# Shaping a minibinder against an acyl carrier protein

The starting design is a 94-residue helical minibinder that rests its second and third helices against an acyl carrier protein from Nocardioides sp. Every structure and binding outcome described here is computed, and none is measured.

Target sequence: MTDLTVKERIRAILADHAKLGTDATALSDTDDLYSAGMTSHASVTVMLACEDEWDIEFPQQMLKKSTFSSVGAIAEALAELEITDESVAS

Starting design: SEEELKRRIQRGLALLRAGDVSEEEERELARLYEEVRREAERRWEELRRFLESLSPEERRRNREEIKDMLAAALFFEDKADEMERLLEELRRSQ

Modelled complex:
């Protein structure tokens, strides 16, 4: 059993789906994922994996490039949907 | 066509990355950039209208099409962003 933070879970999703050439755990929260090698197709796969992970649907206004651009941006989008370290079961 | 635009984008980015373009080439690349930005905007608007027309159940049934439309919008926006950055770098290096 692991008690991963939201950002740790985001990094795990990126490791599985983003098709990066580097270790996702080495990314800072602000590193640009497209610059790190994430394709547009991979970014959609990451978004869908996030929806599955937290059983959410990103609203239409979050379907934009900046939402996928970094670990921090994804975490911020999730926080707006009330998915935070405090709101998830520990 | 989309295929033709993608080939023009690939060639244009190669020229911009090389950084040795004439003033005529720079103007042609700036026009290409505007075409790519407009294409990105068109794809985002198309997706927005498509999603607005769907119930939650229809969104699930159309997940593959939504995924493809989203990927296309992101692709053209990413390319437009890269072209914009490289054109600005080129102008500053004169």
């Amino acid at each position: 059993m692991t008690d991963l933070t939201v950002k740790e879970r985001i990094r795990a999703i990126l490791a599985d789906h983003a098709k990066l050439g580097t270790d996702a755990t080495a990314l800072s929260d602000t590193d640009d994922l497209y610059s790190a090698g994430m394709t547009s197709h991979a970014s959609v796969t990451v978004m869908l994996a996030c929806e599955d992970e937290w059983d959410i649907e990103f609203p239409q206004q979050m379907l934009k490039k900046s939402t996928f651009s970094s670990v921090g941006a994804i975490a911020e989008a999730l926080a707006e949907l009330e998915i935070t370290d405090e709101s998830v079961a520990s | 066509s989309e295929e033709e635009l993608k080939r023009r984008i690939q060639r244009g980015l190669a020229l911009l990355r090389a950084g040795d373009v004439s003033e005529e080439e720079e103007r042609e690349l700036a026009r290409l950039y505007e075409e790519v930005r407009r294409e990105a905007e068109r794809r985002w608007e198309e997706l927005r209208r498509f999603l607005e027309s769907l119930s939650p159940e229809e969104r699930r049934r159309n997940r593959e099409e939504i995924k493809d439309m989203l990927a296309a919008a992101l692709f053209f926006e990413d390319k437009a962003d890269e072209m914009e950055r490289l054109l600005e770098e080129l102008r500053r290096s004169q």

From binder helix 2, W44, R48 and L51 meet a target stretch bearing Q60, L63 and K64. On helix 3, K67 and L70 cover a hydrophobic patch formed by target V44, M47, L48 and L63, while A71 and L74 sit by target S40. Further along, binder E77, D78 and D81 gather around target K65.

Each variant is made from, and compared with, the best design so far, called the parent sequence.

## 1. A71H/E77D

Binder A71 makes a backbone hydrogen bond to target S40, and E77 lies against target K65. The calculation strongly disfavors the variant. H71 hydrogen bonds to target H41, but the shorter D77 has no steady partner. Lost reach toward K65 may be the cost, though the swaps are not tested separately.

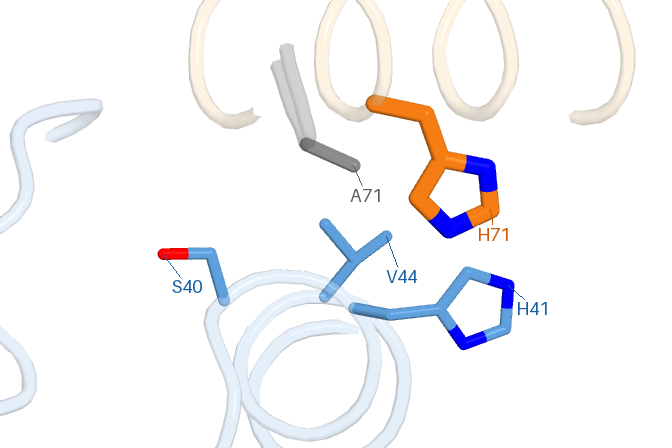
Binder swap A71H, with the old side chain gray, the new one orange, and target S40, H41 and V44 blue. Dashes in these pictures mark polar contacts in a single prediction; only those that persist from model to model count as bonds in the text.

## 2. E52D/A71E

Binder E52, on helix 2, only grazes target Q60, while A71 has its backbone bond to target S40. This pair comes out ahead in the prediction and becomes the parent sequence. D52 hydrogen bonds to Q60, and E71 rests on S40 and hydrogen bonds to target H41. Either new polar link could account for the gain.

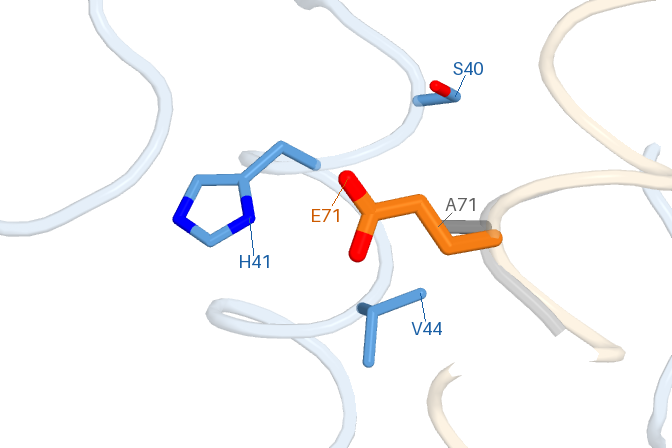
Binder swap A71E beside target S40, H41 and V44.

## 3. W44Y/E71I

Binder W44 covers target L63 and K64, and E71 engages target S40 and H41. The variant ranks about level, so the parent sequence stays. Y44 keeps only K64, and I71 lies against target H41 and V44. Nonpolar contact with the valine may offset what is lost.

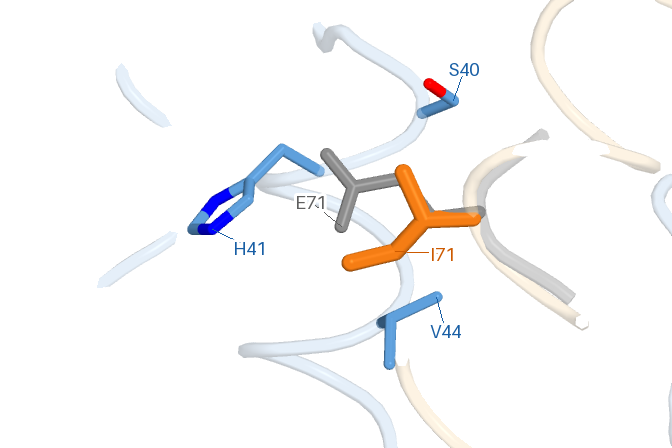
Binder swap E71I with target S40, H41 and V44.

## 4. W44L/D52I

Both swaps fall on helix 2, where W44 leans on target L63 and K64 and D52 bonds to target Q60. The variant ranks far lower, and no reliable bound arrangement emerges. Giving up a broad aromatic face and a hydrogen bond together plausibly loosens this helix's hold.

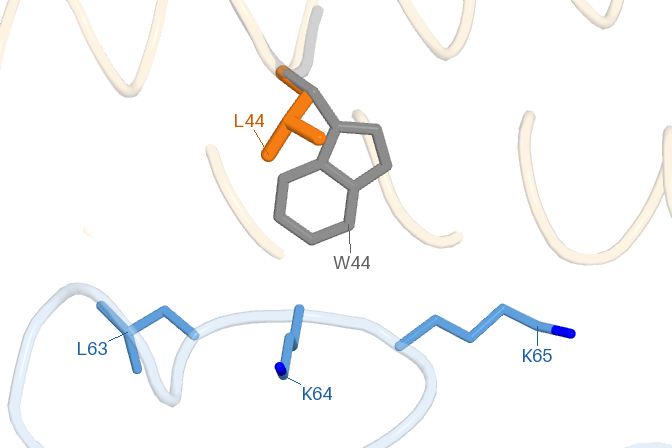
Binder swap W44L, laid onto the parent's pose, near target L63, K64 and K65.

## 5. E71N/D81Q

Binder E71 hydrogen bonds to target H41, and D81 forms a salt bridge with target K65. The prediction puts this variant behind. N71 only brushes the target, Q81 finds no steady contact, and binder E77 also leaves K65. A neutral amide cannot replace a salt bridge, and asparagine may be too short to engage H41.

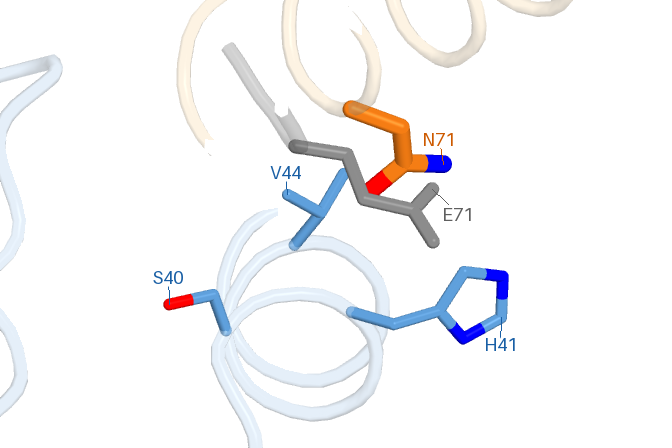
Binder swap E71N facing target S40, H41 and V44.

## 6. R59I/L70W

On helix 3, R59 hydrogen bonds to the backbone of target F58, and L70 nestles among target V44, M47 and L63. This combination is heavily disfavored, with no dependable placement on the target. Isoleucine's side chain cannot donate that bond, and tryptophan may be too bulky for the leucine's site.

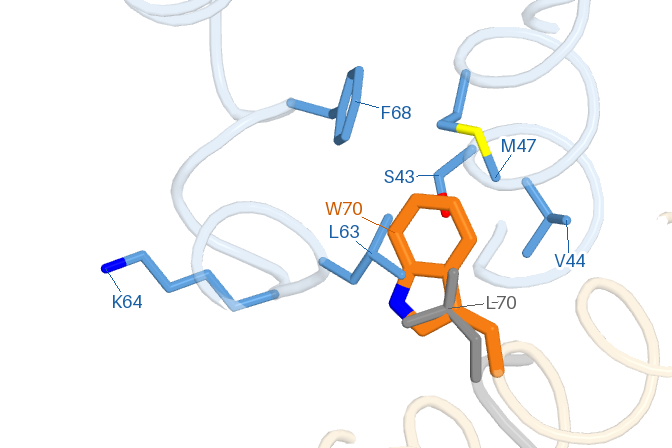
Binder swap L70W amid target S43, V44, M47, L63, K64 and F68.

## 7. W44Y/K67A

Binder W44 touches target L63 and K64, while K67 lies across target V44 and L48. The calculation favors the variant, and both swaps are carried forward.

Y44 keeps K64 and hydrogen bonds to the backbone of target K65. A67 still touches target L48, which binder R63 now engages too, although binder D52 loses its bond to target Q60. Removing a long, charged side chain from a hydrophobic patch may let the helix settle. W44Y brings no net gain in variant 3, which hints at K67A without isolating it.

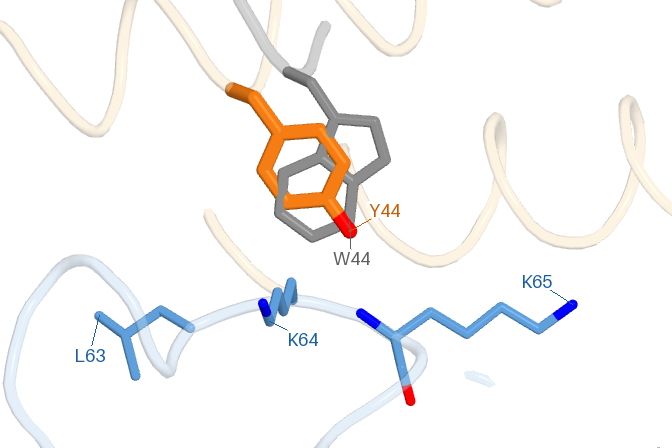
Binder swap W44Y alongside target L63, K64 and K65.

## 8. Y44H/L70G

Binder Y44 holds target K64 and the K65 backbone, and L70 sits on target V44, M47 and L63. The result falls far behind the parent sequence. The binder adopts a different pose, with H44 against target Q60 and L63 and G70 scarcely reaching V44. Glycine probably leaves the patch uncovered, and it also tends to destabilize helices.

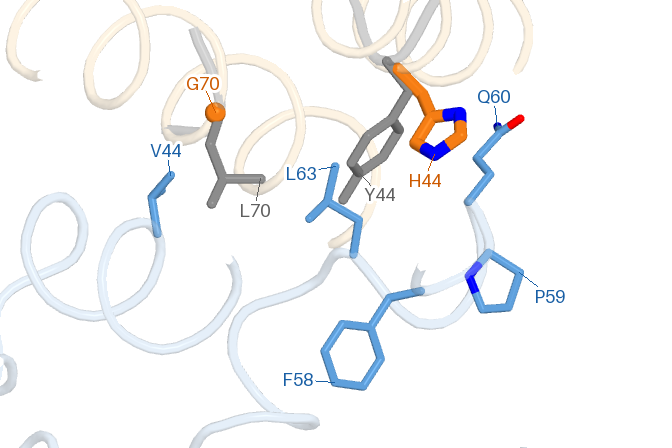
Binder swaps Y44H/L70G, with the old binder laid onto the new pose, near target V44, Q60 and L63.

## 9. L70W/E71T

Binder L70 occupies the hydrophobic patch, next to E71 on target S40 and H41. The variant ranks much lower. W70 spreads further, reaching target S43, K64 and F68, but binder Y44 loses target K64 and K65, and T71 makes only glancing contact. The large ring may crowd out Y44, so more contact at one position need not improve the whole interface.

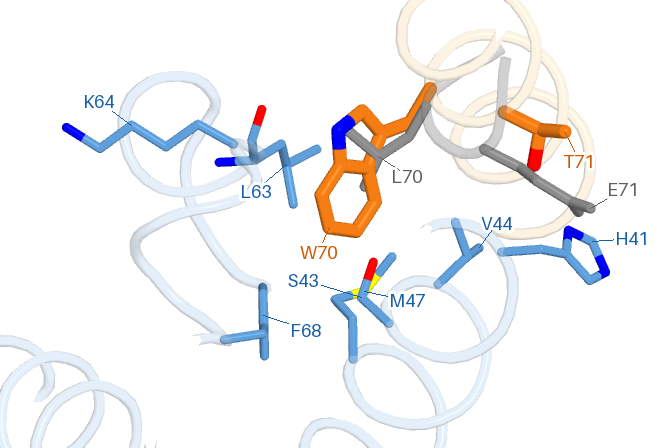
Binder swaps L70W/E71T among target H41, V44, M47, L63, K64 and F68.

## 10. R48Y/L74I

In the parent sequence, R48 only skims target Q60, and L74 touches target S40 and K65. This variant ranks higher and takes over as the parent sequence.

Y48 lies against Q60 and hydrogen bonds to the backbone of target L63, while I74 adds target Y34 and K64. Tyrosine seems suited to a loop with accessible backbone, and isoleucine's branching may fit its site more closely. The two contributions cannot be separated.

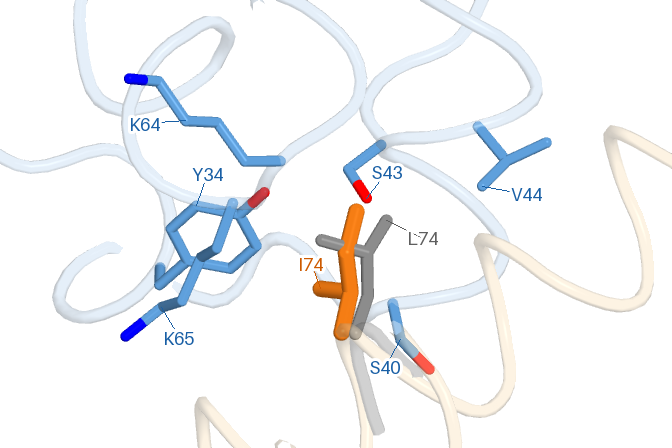
Binder swap L74I with target Y34, S40, K64 and K65.

## 11. L70E/E71Q

Binder L70 contacts target V44, M47 and L63, and E71 now spans target S40, H41 and V44. The prediction leaves the variant far behind, without a convincing bound pose. Burying a carboxylate against nonpolar side chains is the likelier problem, though Q71 may contribute.

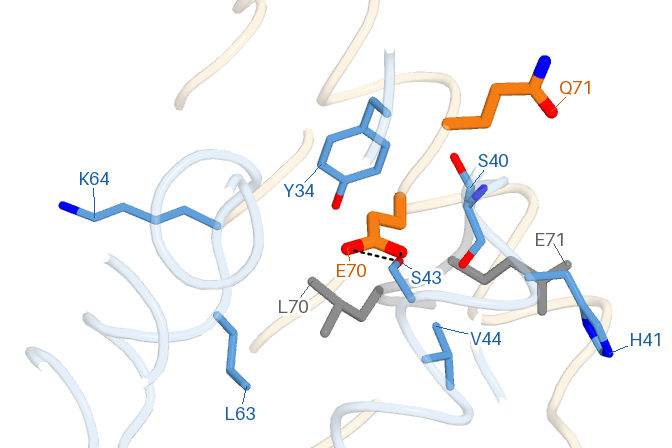
Binder swaps L70E/E71Q near target S40, H41, V44 and L63.

## 12. D52S/E71P

Binder D52 hardly meets target Q60, whereas E71 hydrogen bonds to target H41. The pair is disfavored by a wide margin. S52 has no steady contact, P71 only grazes target S40, and the pose shifts, breaking the bonds from binder Y48 and R59 to the target backbone. Proline lacks an amide hydrogen and probably distorts helix 3 at the center of the interface.

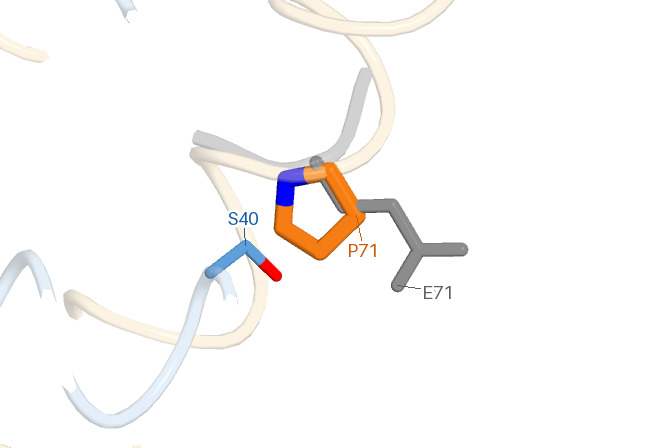
Binder swap E71P by target S40, with the old binder laid onto the new pose.

## 13. D52P/E71H

The same binder positions change: D52 at the fringe of target Q60, and E71 over target S40, H41 and V44. The ranking is essentially unchanged, and the parent sequence is kept. P52 remains peripheral, while H71 hydrogen bonds to S40 and touches H41. Histidine thus appears tolerable here, casting suspicion on E77D in variant 1, although the backgrounds differ.

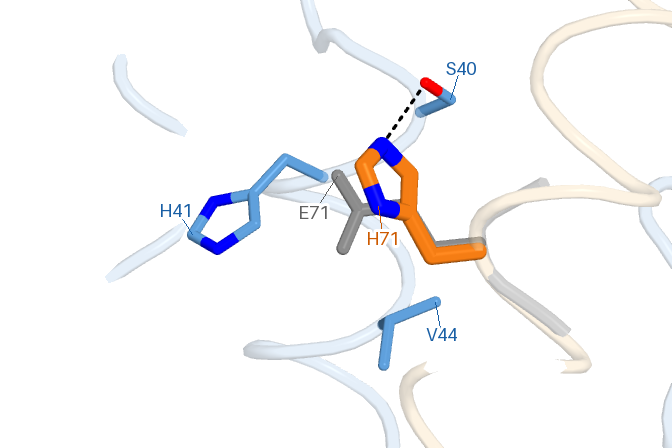
Binder swap E71H next to target S40, H41 and V44.

## 14. I74Q/F75T

Binder I74 fits among target Y34, S40, K64 and K65, while its neighbor F75 lightly touches S40. This variant comes out far behind, and its position on the target is uncertain. Two nonpolar side chains become polar, and the loss of the well-packed isoleucine probably matters more.

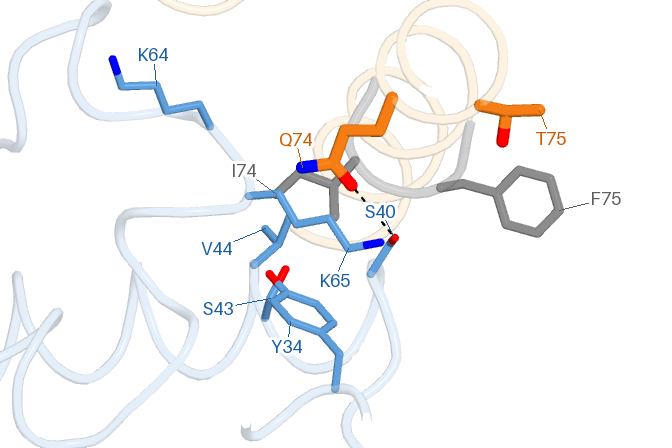
Binder swaps I74Q/F75T facing target Y34, S40, K64 and K65.

## 15. L51I/R85K

Binder L51 rests on target Q60, and R85, late in helix 3, just reaches target S35. The calculation finds little to choose between them and their replacements, so the parent sequence stands. I51 keeps Q60, K85 has no steady partner, and binder R59 gains a salt bridge with target E57. Both swaps conserve side-chain character, which likely explains the tie.

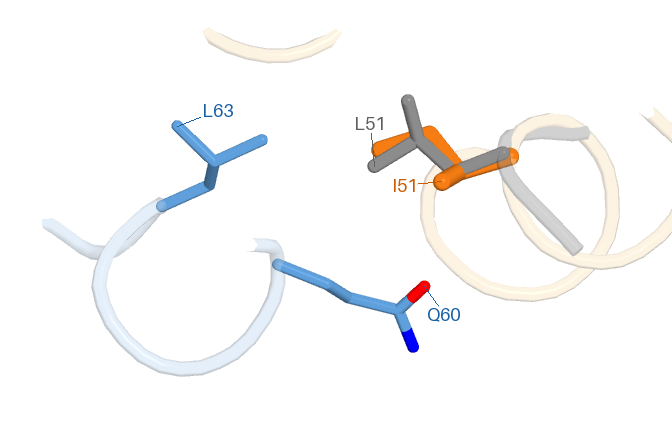
Binder swap L51I beside target Q60 and L63.

## 16. Y48I/R63Q

Binder Y48 engages target Q60 and the L63 backbone. Binder R63 bonds to the backbone of target L48 and forms salt bridges with target E51 and D52. The variant ranks far lower and yields no trustworthy pose. Isoleucine lacks the hydroxyl and glutamine the charge, so two anchors probably weaken at once.

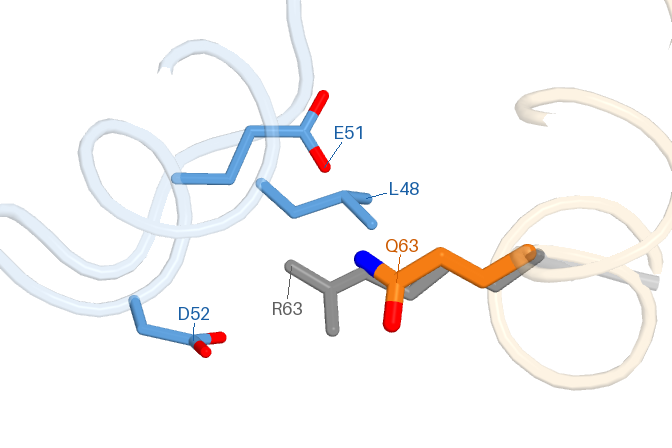
Binder swap R63Q, laid onto the parent's pose, with target L48, E51 and D52.

## The final design

The best design is variant 10, which carries W44Y/R48Y/E52D/K67A/A71E/L74I. It ranks far higher than the starting design, and its interface is predicted with confidence.

Final sequence: SEEELKRRIQRGLALLRAGDVSEEEERELARLYEEVRREAERRYEELYRFLDSLSPEERRRNREEIADMLEAAIFFEDKADEMERLLEELRRSQ

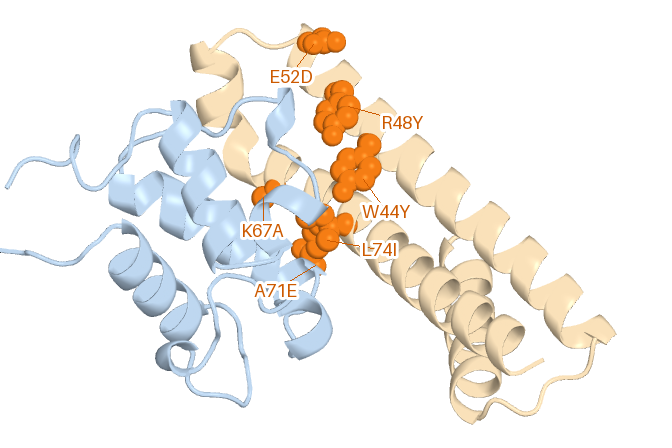
The final complex, with the target pale blue, the binder pale orange, and side chains that differ from the start as orange spheres.

## What this target wants from a binder

Because the swaps come in pairs, the preferences at single positions are inferences. At the center, the predictions favor medium-sized aliphatic side chains: binder L70 on target V44, M47 and L63, and I74 near target Y34 and K64, with a small A67 over target L48. On helix 2 they favor tyrosines at 44 and 48, which both cover target side chains and hydrogen bond to its backbone.

Around this core, the favored designs match charges. Binder R63 faces target E51 and D52, and binder E77, D78 and D81 surround target K65, while binder R59 bonds to the target F58 backbone. Binder position 71 carries glutamate but appears to accept histidine or isoleucine, and positions 51, 52 and 85 allow some variation.

The predictions disfavor variants with glycine, tryptophan or glutamate at binder position 70, proline at 71, or polar residues at 74 and 75. They also argue against giving up the tyrosines, or shortening or neutralizing the side chains that meet the target's charges.